# Nanobody variants against a Txe/YoeB family toxin

The target was a bacterial Txe/YoeB family addiction module toxin.

Target sequence: MEVAFTDDAKVDLNYWKDHNNPKIKERISQLILSIRQHPFKGIGKPEPLKHNLSGMWSRRIDSGNRLVYEVSKERITIHGLRGHYKKR

Starting nanobody, numbered sequentially along the chain: QVQLVESGGGLVQAGGSLRLSCAASGRTSSIDIMGWFRQAPGKEREFVAAIDWDGGNTYYADSVKGRFTISRDNAKNTVYLQMNSLKPEDTAVYYCAASLLLTASYGNPALYAYWGQGTQVTVSS

All structures and binding changes described here were computed by a prediction model, not measured.

## The middle of CDR3 and its CDR1 neighbours

The first mutant swapped S to Y at position 105 in CDR3, and predicted binding was unchanged. The serine had only grazed the target's L33, whereas the tyrosine lay against it. An aromatic ring is a reasonable partner for a leucine, but this added contact brought no evident gain, and the starting nanobody remained the parent sequence.

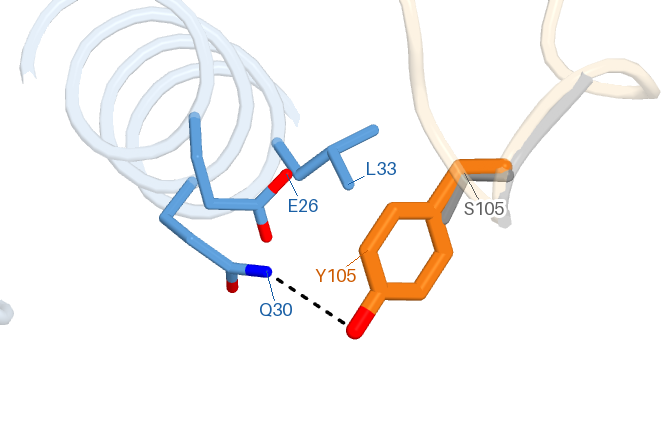
S to Y at position 105 near the target's E26, Q30 and L33, with the old side chain in gray, the new one in orange and target residues in blue. Throughout, dashed lines are the polar contacts of just the one model drawn; only those that persist from model to model count as bonds in the text.

Swapping A to G at position 104 also left predicted affinity where it was. Neither residue made a lasting contact with the target. Glycine removes a methyl group and loosens the backbone, and the loop apparently tolerated both. The parent sequence was kept.

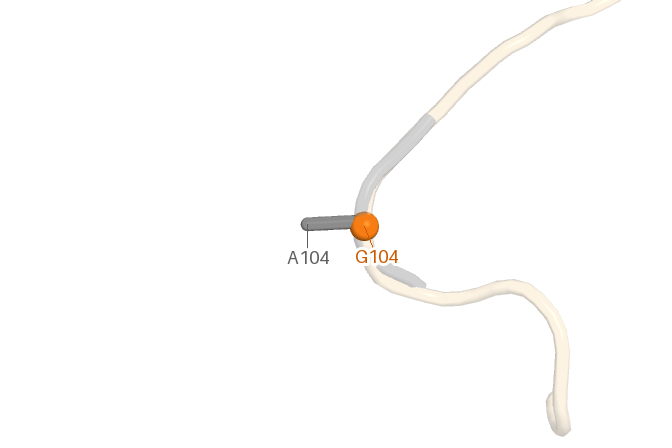
A to G at position 104, with no target residue close enough to be drawn.

The next mutant combined I to L at position 33 in CDR1 with T to P at position 103 in CDR3. The calculation neither favored nor disfavored it, and it was set aside. Binder position 33 had no stable contact with the target in either form, while proline, like threonine, only brushed the target's E26 and S29. Both swaps probably lay too far toward the margin to matter.

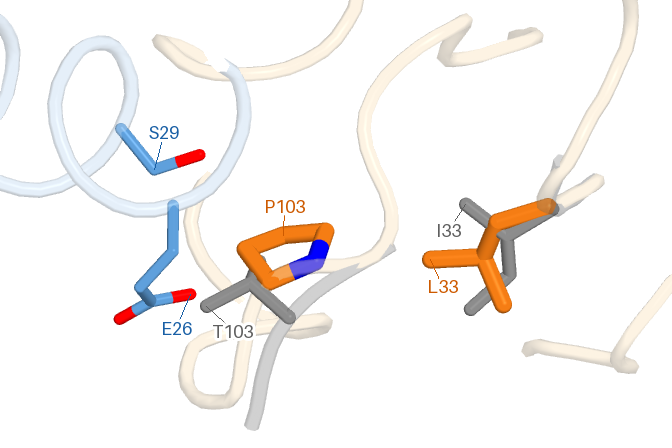
T to P at position 103 and I to L at position 33, with the target's E26 and S29.

With D to T at position 32 and L to F at position 100, predicted binding was greatly reduced. In the parent sequence, D32 rested against the target's K17 and formed salt bridges with K17 and K25. The binder's L100, in CDR3, sat against the target's L13 and N14 and made a backbone hydrogen bond to K25.

The model could not place this mutant reliably, and it was dropped. Threonine lacks the charge needed to pair with lysines, and phenylalanine may have been too bulky for the leucine's site, but the effects of the two swaps could not be separated.

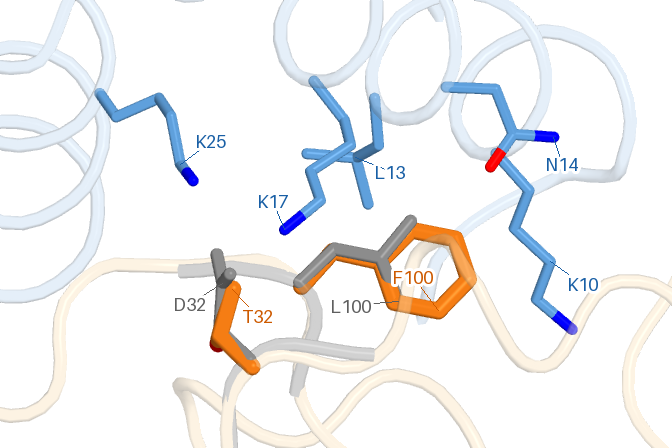
L to F at position 100 and D to T at position 32, with the target's K10, L13, N14, K17 and K25.

A swap of S to V at position 105 left the nanobody about as likely to bind, by the model. Valine made a fuller contact with the target's L33 than serine had, much as tyrosine did. Nonpolar contact with L33 alone seemed to add little from this position, and serine stayed.

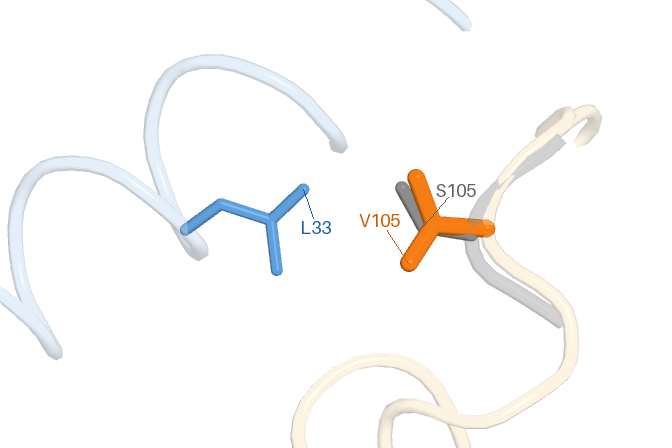
S to V at position 105 beside the target's L33.

## CDR3 across the target's strand and helices

The calculation strongly disfavored a mutant with A to Y at position 110 and Y to R at position 114. The binder's A110 had lain against V3 on a target strand, and its Y114 against K10 on a target helix. No dependable bound structure emerged after the swaps, so neither was kept. A tyrosine may have crowded the space occupied by alanine's methyl group, and arginine would have put a positive charge beside a lysine. Either could have been responsible.

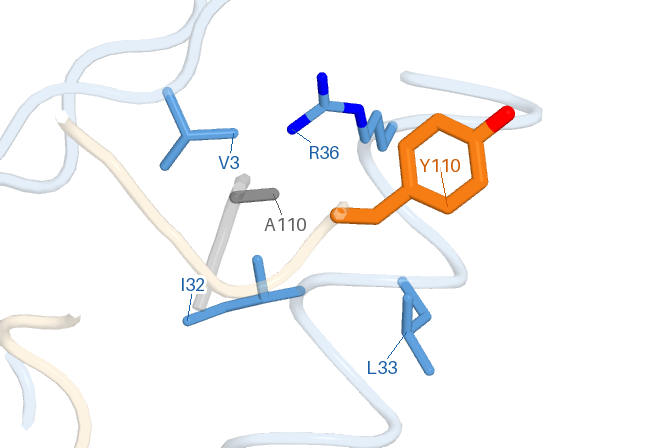
A to Y at position 110, with the target's V3, I32, L33 and R36.

For L to S at position 102 together with N to Q at position 108, predicted binding was improved. The binder's L102 had made only glancing contact with the target's E26, and S102 made a similarly faint one with S29. At position 108, glutamine lay against the target's L33 just as asparagine had.

These contacts did not explain the gain. Serine may have suited a largely exposed position, or the longer glutamine may have fitted L33 better, but neither swap was tried alone. This mutant became the parent sequence, and in its model the binder's Y114 also formed a hydrogen bond to the target's N14.

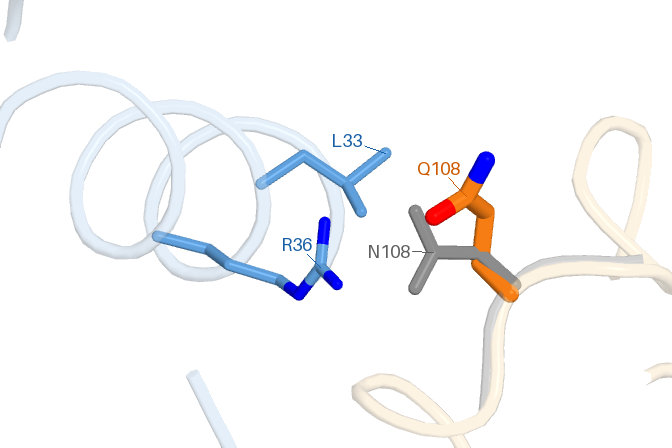
N to Q at position 108, with the target's L33 and R36.

After a swap of A to P at position 113, predicted affinity was much lower. The alanine had been in contact with the target's F5, but the proline mutant could not be positioned with confidence and was discarded. Proline restricts the backbone and removes its amide hydrogen, which this version of the loop may not have accommodated.

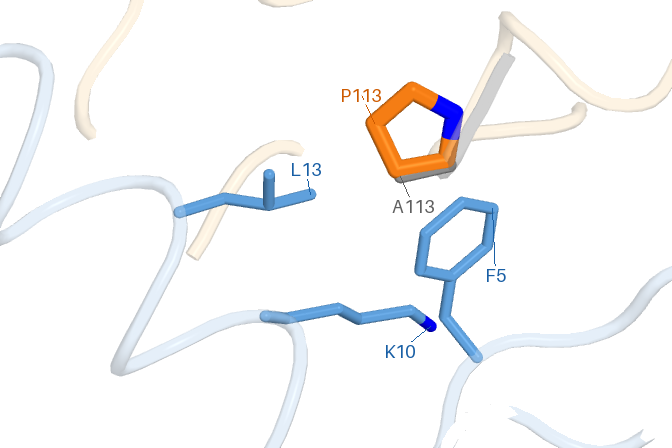
A to P at position 113, laid onto the earlier design's pose, with the target's F5, K10 and L13.

Replacing L with V at position 100 made no real difference to predicted binding. The shorter valine no longer reached the target's N14, but it kept the contact with L13 and the backbone hydrogen bond to K25. This suggested that a smaller aliphatic side chain could do the essential work here. With nothing gained, leucine was retained.

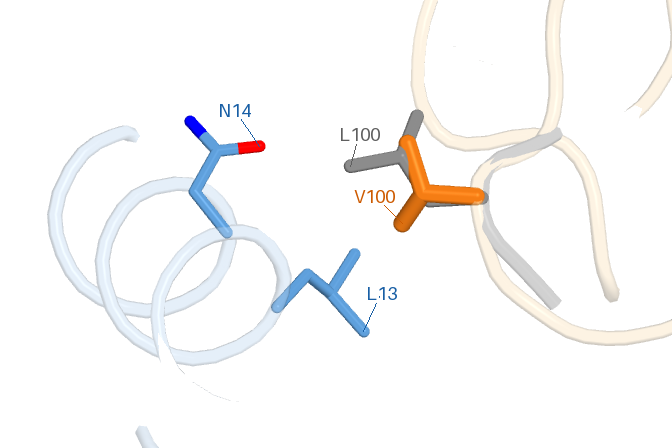
L to V at position 100, with the target's L13 and N14.

A mutant carrying D to E at position 32 and L to F at position 111 was far less likely to bind, by the model. The binder's D32 had paired with the target's K17 and K25, and its L111 had nestled against the target's S29, I32 and L33. The mutant gave no trustworthy complex and was not carried forward.

Both swaps preserved chemical character while adding size. Glutamate may have held its charge too far out for the lysines, or the phenyl ring may have fitted poorly against the helix. The result did not distinguish between these explanations.

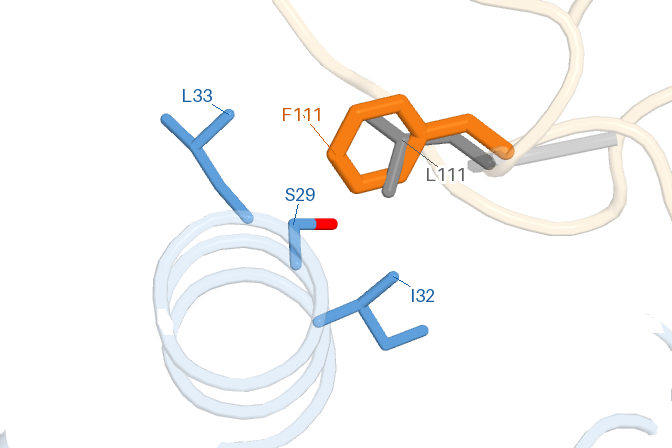
L to F at position 111, with the target's S29, I32 and L33.

Predicted binding was also sharply reduced by L to W at position 100 combined with Y to R at position 114. In the parent sequence, L100 touched the target's L13 and N14 and hydrogen-bonded to K25 through the backbone, while Y114 lay along K10 and hydrogen-bonded to N14. The mutant's placement was too uncertain to give new contacts, and it was dropped. Tryptophan may have overfilled a site where leucine and valine both fitted, although the arginine could equally have caused the loss.

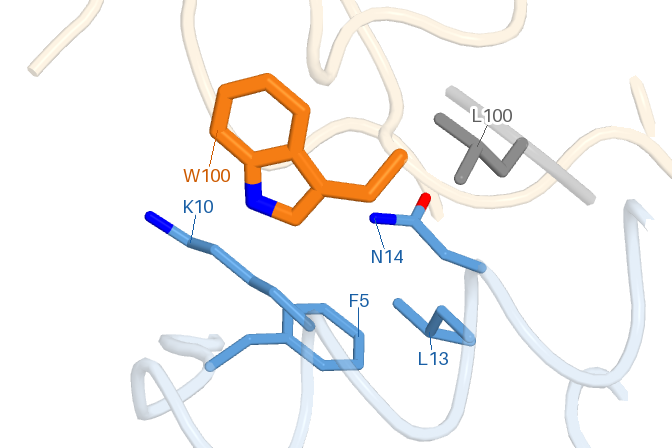
L to W at position 100, with the target's F5, K10, L13 and N14.

Swapping A to L at position 113 and Y to L at position 114 gave much lower predicted affinity. The original residues had contacted the target's F5 and its K10 and N14, respectively, but the model found no convincing arrangement for the mutant. Leucine is considerably bulkier than alanine, and it offers neither tyrosine's flat ring nor its hydroxyl. Either change might have unsettled this end of CDR3, and the parent sequence stood.

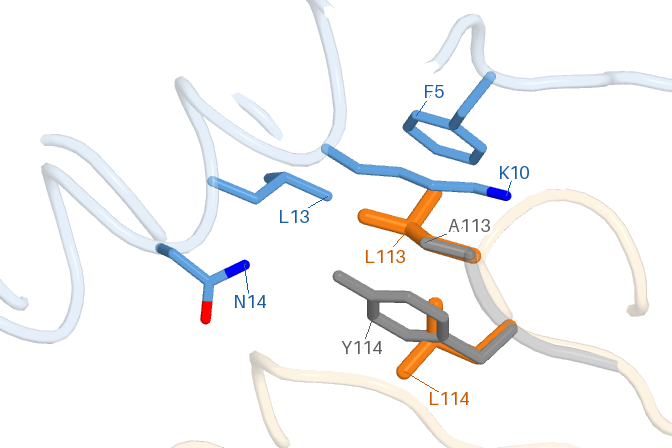
A to L at position 113 and Y to L at position 114, laid onto the earlier design's pose, with the target's F5, K10, L13 and N14.

## CDR3 positions facing L33, F5 and K10

The swap of S to Y at position 105, now made alongside S102 and Q108, was favored by the calculation. Where serine had scarcely reached the target's L33, tyrosine lay across E26, S29 and L33 and formed a hydrogen bond to E26. A ring with a polar tip suits a helix face that mixes a leucine with polar and acidic groups.

In the starting nanobody, the same tyrosine had settled only against L33 and left predicted binding unchanged. The swaps at positions 102 and 108 may have allowed it to lie more fully along the helix. This mutant became the parent sequence.

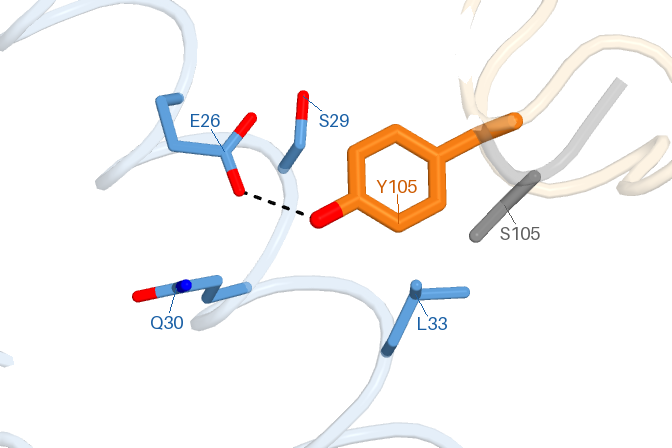
S to Y at position 105, with the target's E26, S29, Q30 and L33.

When A to P at position 113 was made in this parent sequence, predicted binding was essentially unchanged. Proline kept alanine's contact with the target's F5 and also reached K10 and L13, while the binder's L101 lost its contact with the target's I28. These changes may have offset each other, and alanine was kept.

The same swap had been strongly disfavored before Y105 was present. The tyrosine's added hold on the target may have let the loop tolerate a proline.

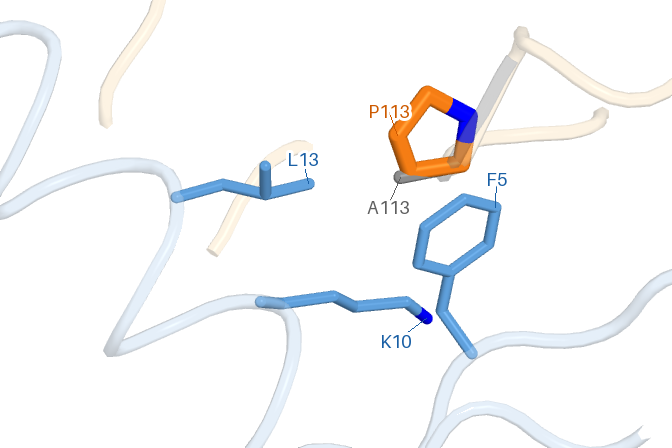
A to P at position 113, with the target's F5, K10 and L13.

On its own, Y to R at position 114 made the nanobody much less likely to bind, by the model. Arginine still lay against the target's K10, but the hydrogen bond to N14 was gone. Tyrosine can rest its ring on the hydrocarbon part of a lysine without the charge repulsion that arginine would bring, and both differences probably counted. The swap was rejected. It might also have accounted for the losses in the earlier mutants containing R114, which left the effects of Y110 and W100 unresolved.

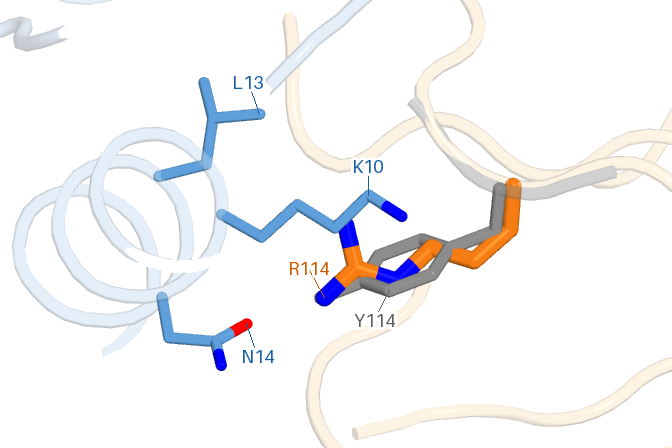
Y to R at position 114, with the target's K10, L13 and N14.

A swap of Q to P at position 108 lowered predicted affinity. Proline kept glutamine's contact with the target's L33, but further along the loop the binder's Y114 lost its hydrogen bond to the target's N14. The constrained backbone may have shifted that part of CDR3. Glutamine stayed in the parent sequence.

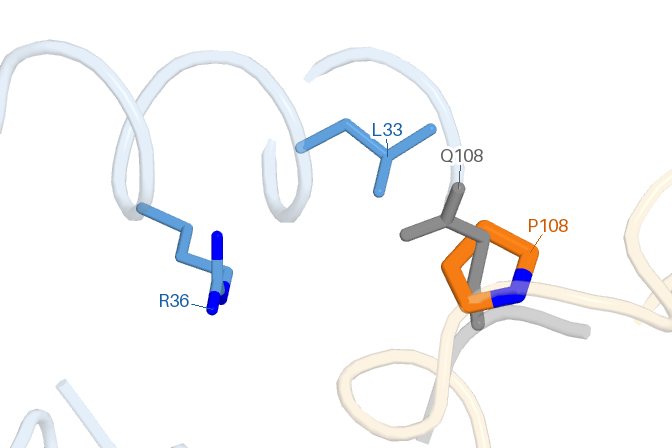
Q to P at position 108, with the target's L33 and R36.

With T to S at position 103, predicted binding was unchanged. Neither side chain contacted the target consistently, so removing a methyl group probably had little to disturb. Threonine was retained.

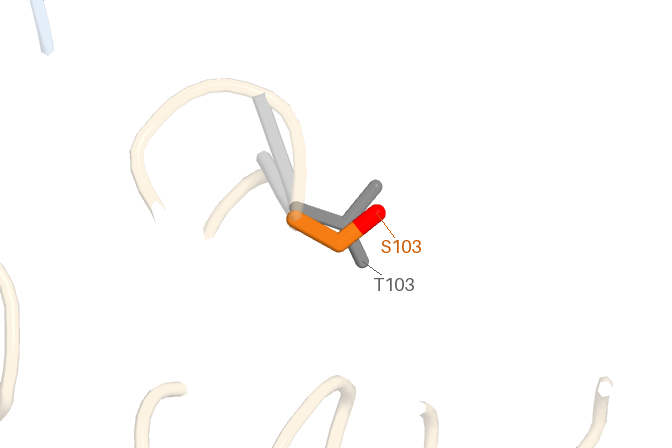
T to S at position 103, with no target residue close enough to be drawn.

## The whole interface

The best design carried three swaps relative to the start: L to S at position 102, S to Y at position 105 and N to Q at position 108. Its predicted binding was greatly improved over the starting nanobody, and the model was confident in its interface.

Final sequence: QVQLVESGGGLVQAGGSLRLSCAASGRTSSIDIMGWFRQAPGKEREFVAAIDWDGGNTYYADSVKGRFTISRDNAKNTVYLQMNSLKPEDTAVYYCAASLLSTAYYGQPALYAYWGQGTQVTVSS

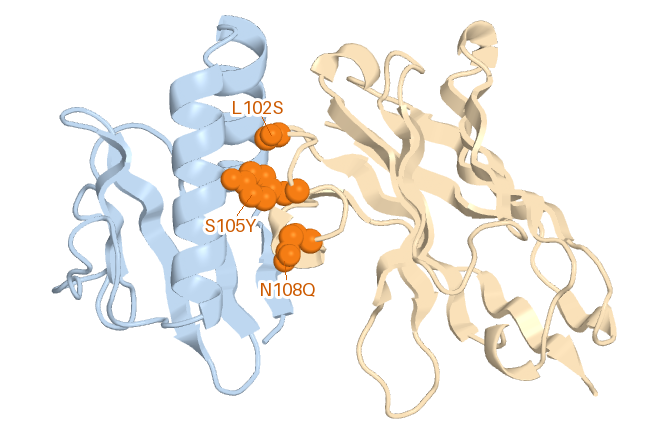
The whole final complex, with the target in pale blue, the binder in pale orange and the side chains that differ from the start as orange spheres.

The predictions favored a binder whose CDR3 covered the target's nonpolar patches with side chains of modest size. The binder's L100 and L101 met the target's L13, with L101 also reaching K25 and I28, and valine served about equally at position 100. Its L111 lay against the target's S29, I32 and L33, while A110 and A113 met V3 and F5.

Around this core, the calculation favored tyrosines that could both pack and hydrogen-bond. The binder's Y114 did so at the target's K10 and N14, and Y105 did so along the helix from E26 to L33, in the presence of S102 and Q108. CDR1 supplied complementary charges and polar contacts: D32 paired with the target's K17 and K25, R27 paired with D18, and S30 hydrogen-bonded to N14. R27, S30 and L101 were never varied, so their importance rested on the modelled contacts alone.

The clearest things to avoid, by the model, were arginine at position 114 and proline at position 108. Proline at position 113 was at best neutral. Mutants that replaced D32 or put bulkier residues than the original at positions 100, 110 or 111, or leucine at 113, were strongly disfavored, though each carried a second swap that could have been responsible. Positions 33, 103 and 104 tolerated the swaps tried but offered no predicted gain.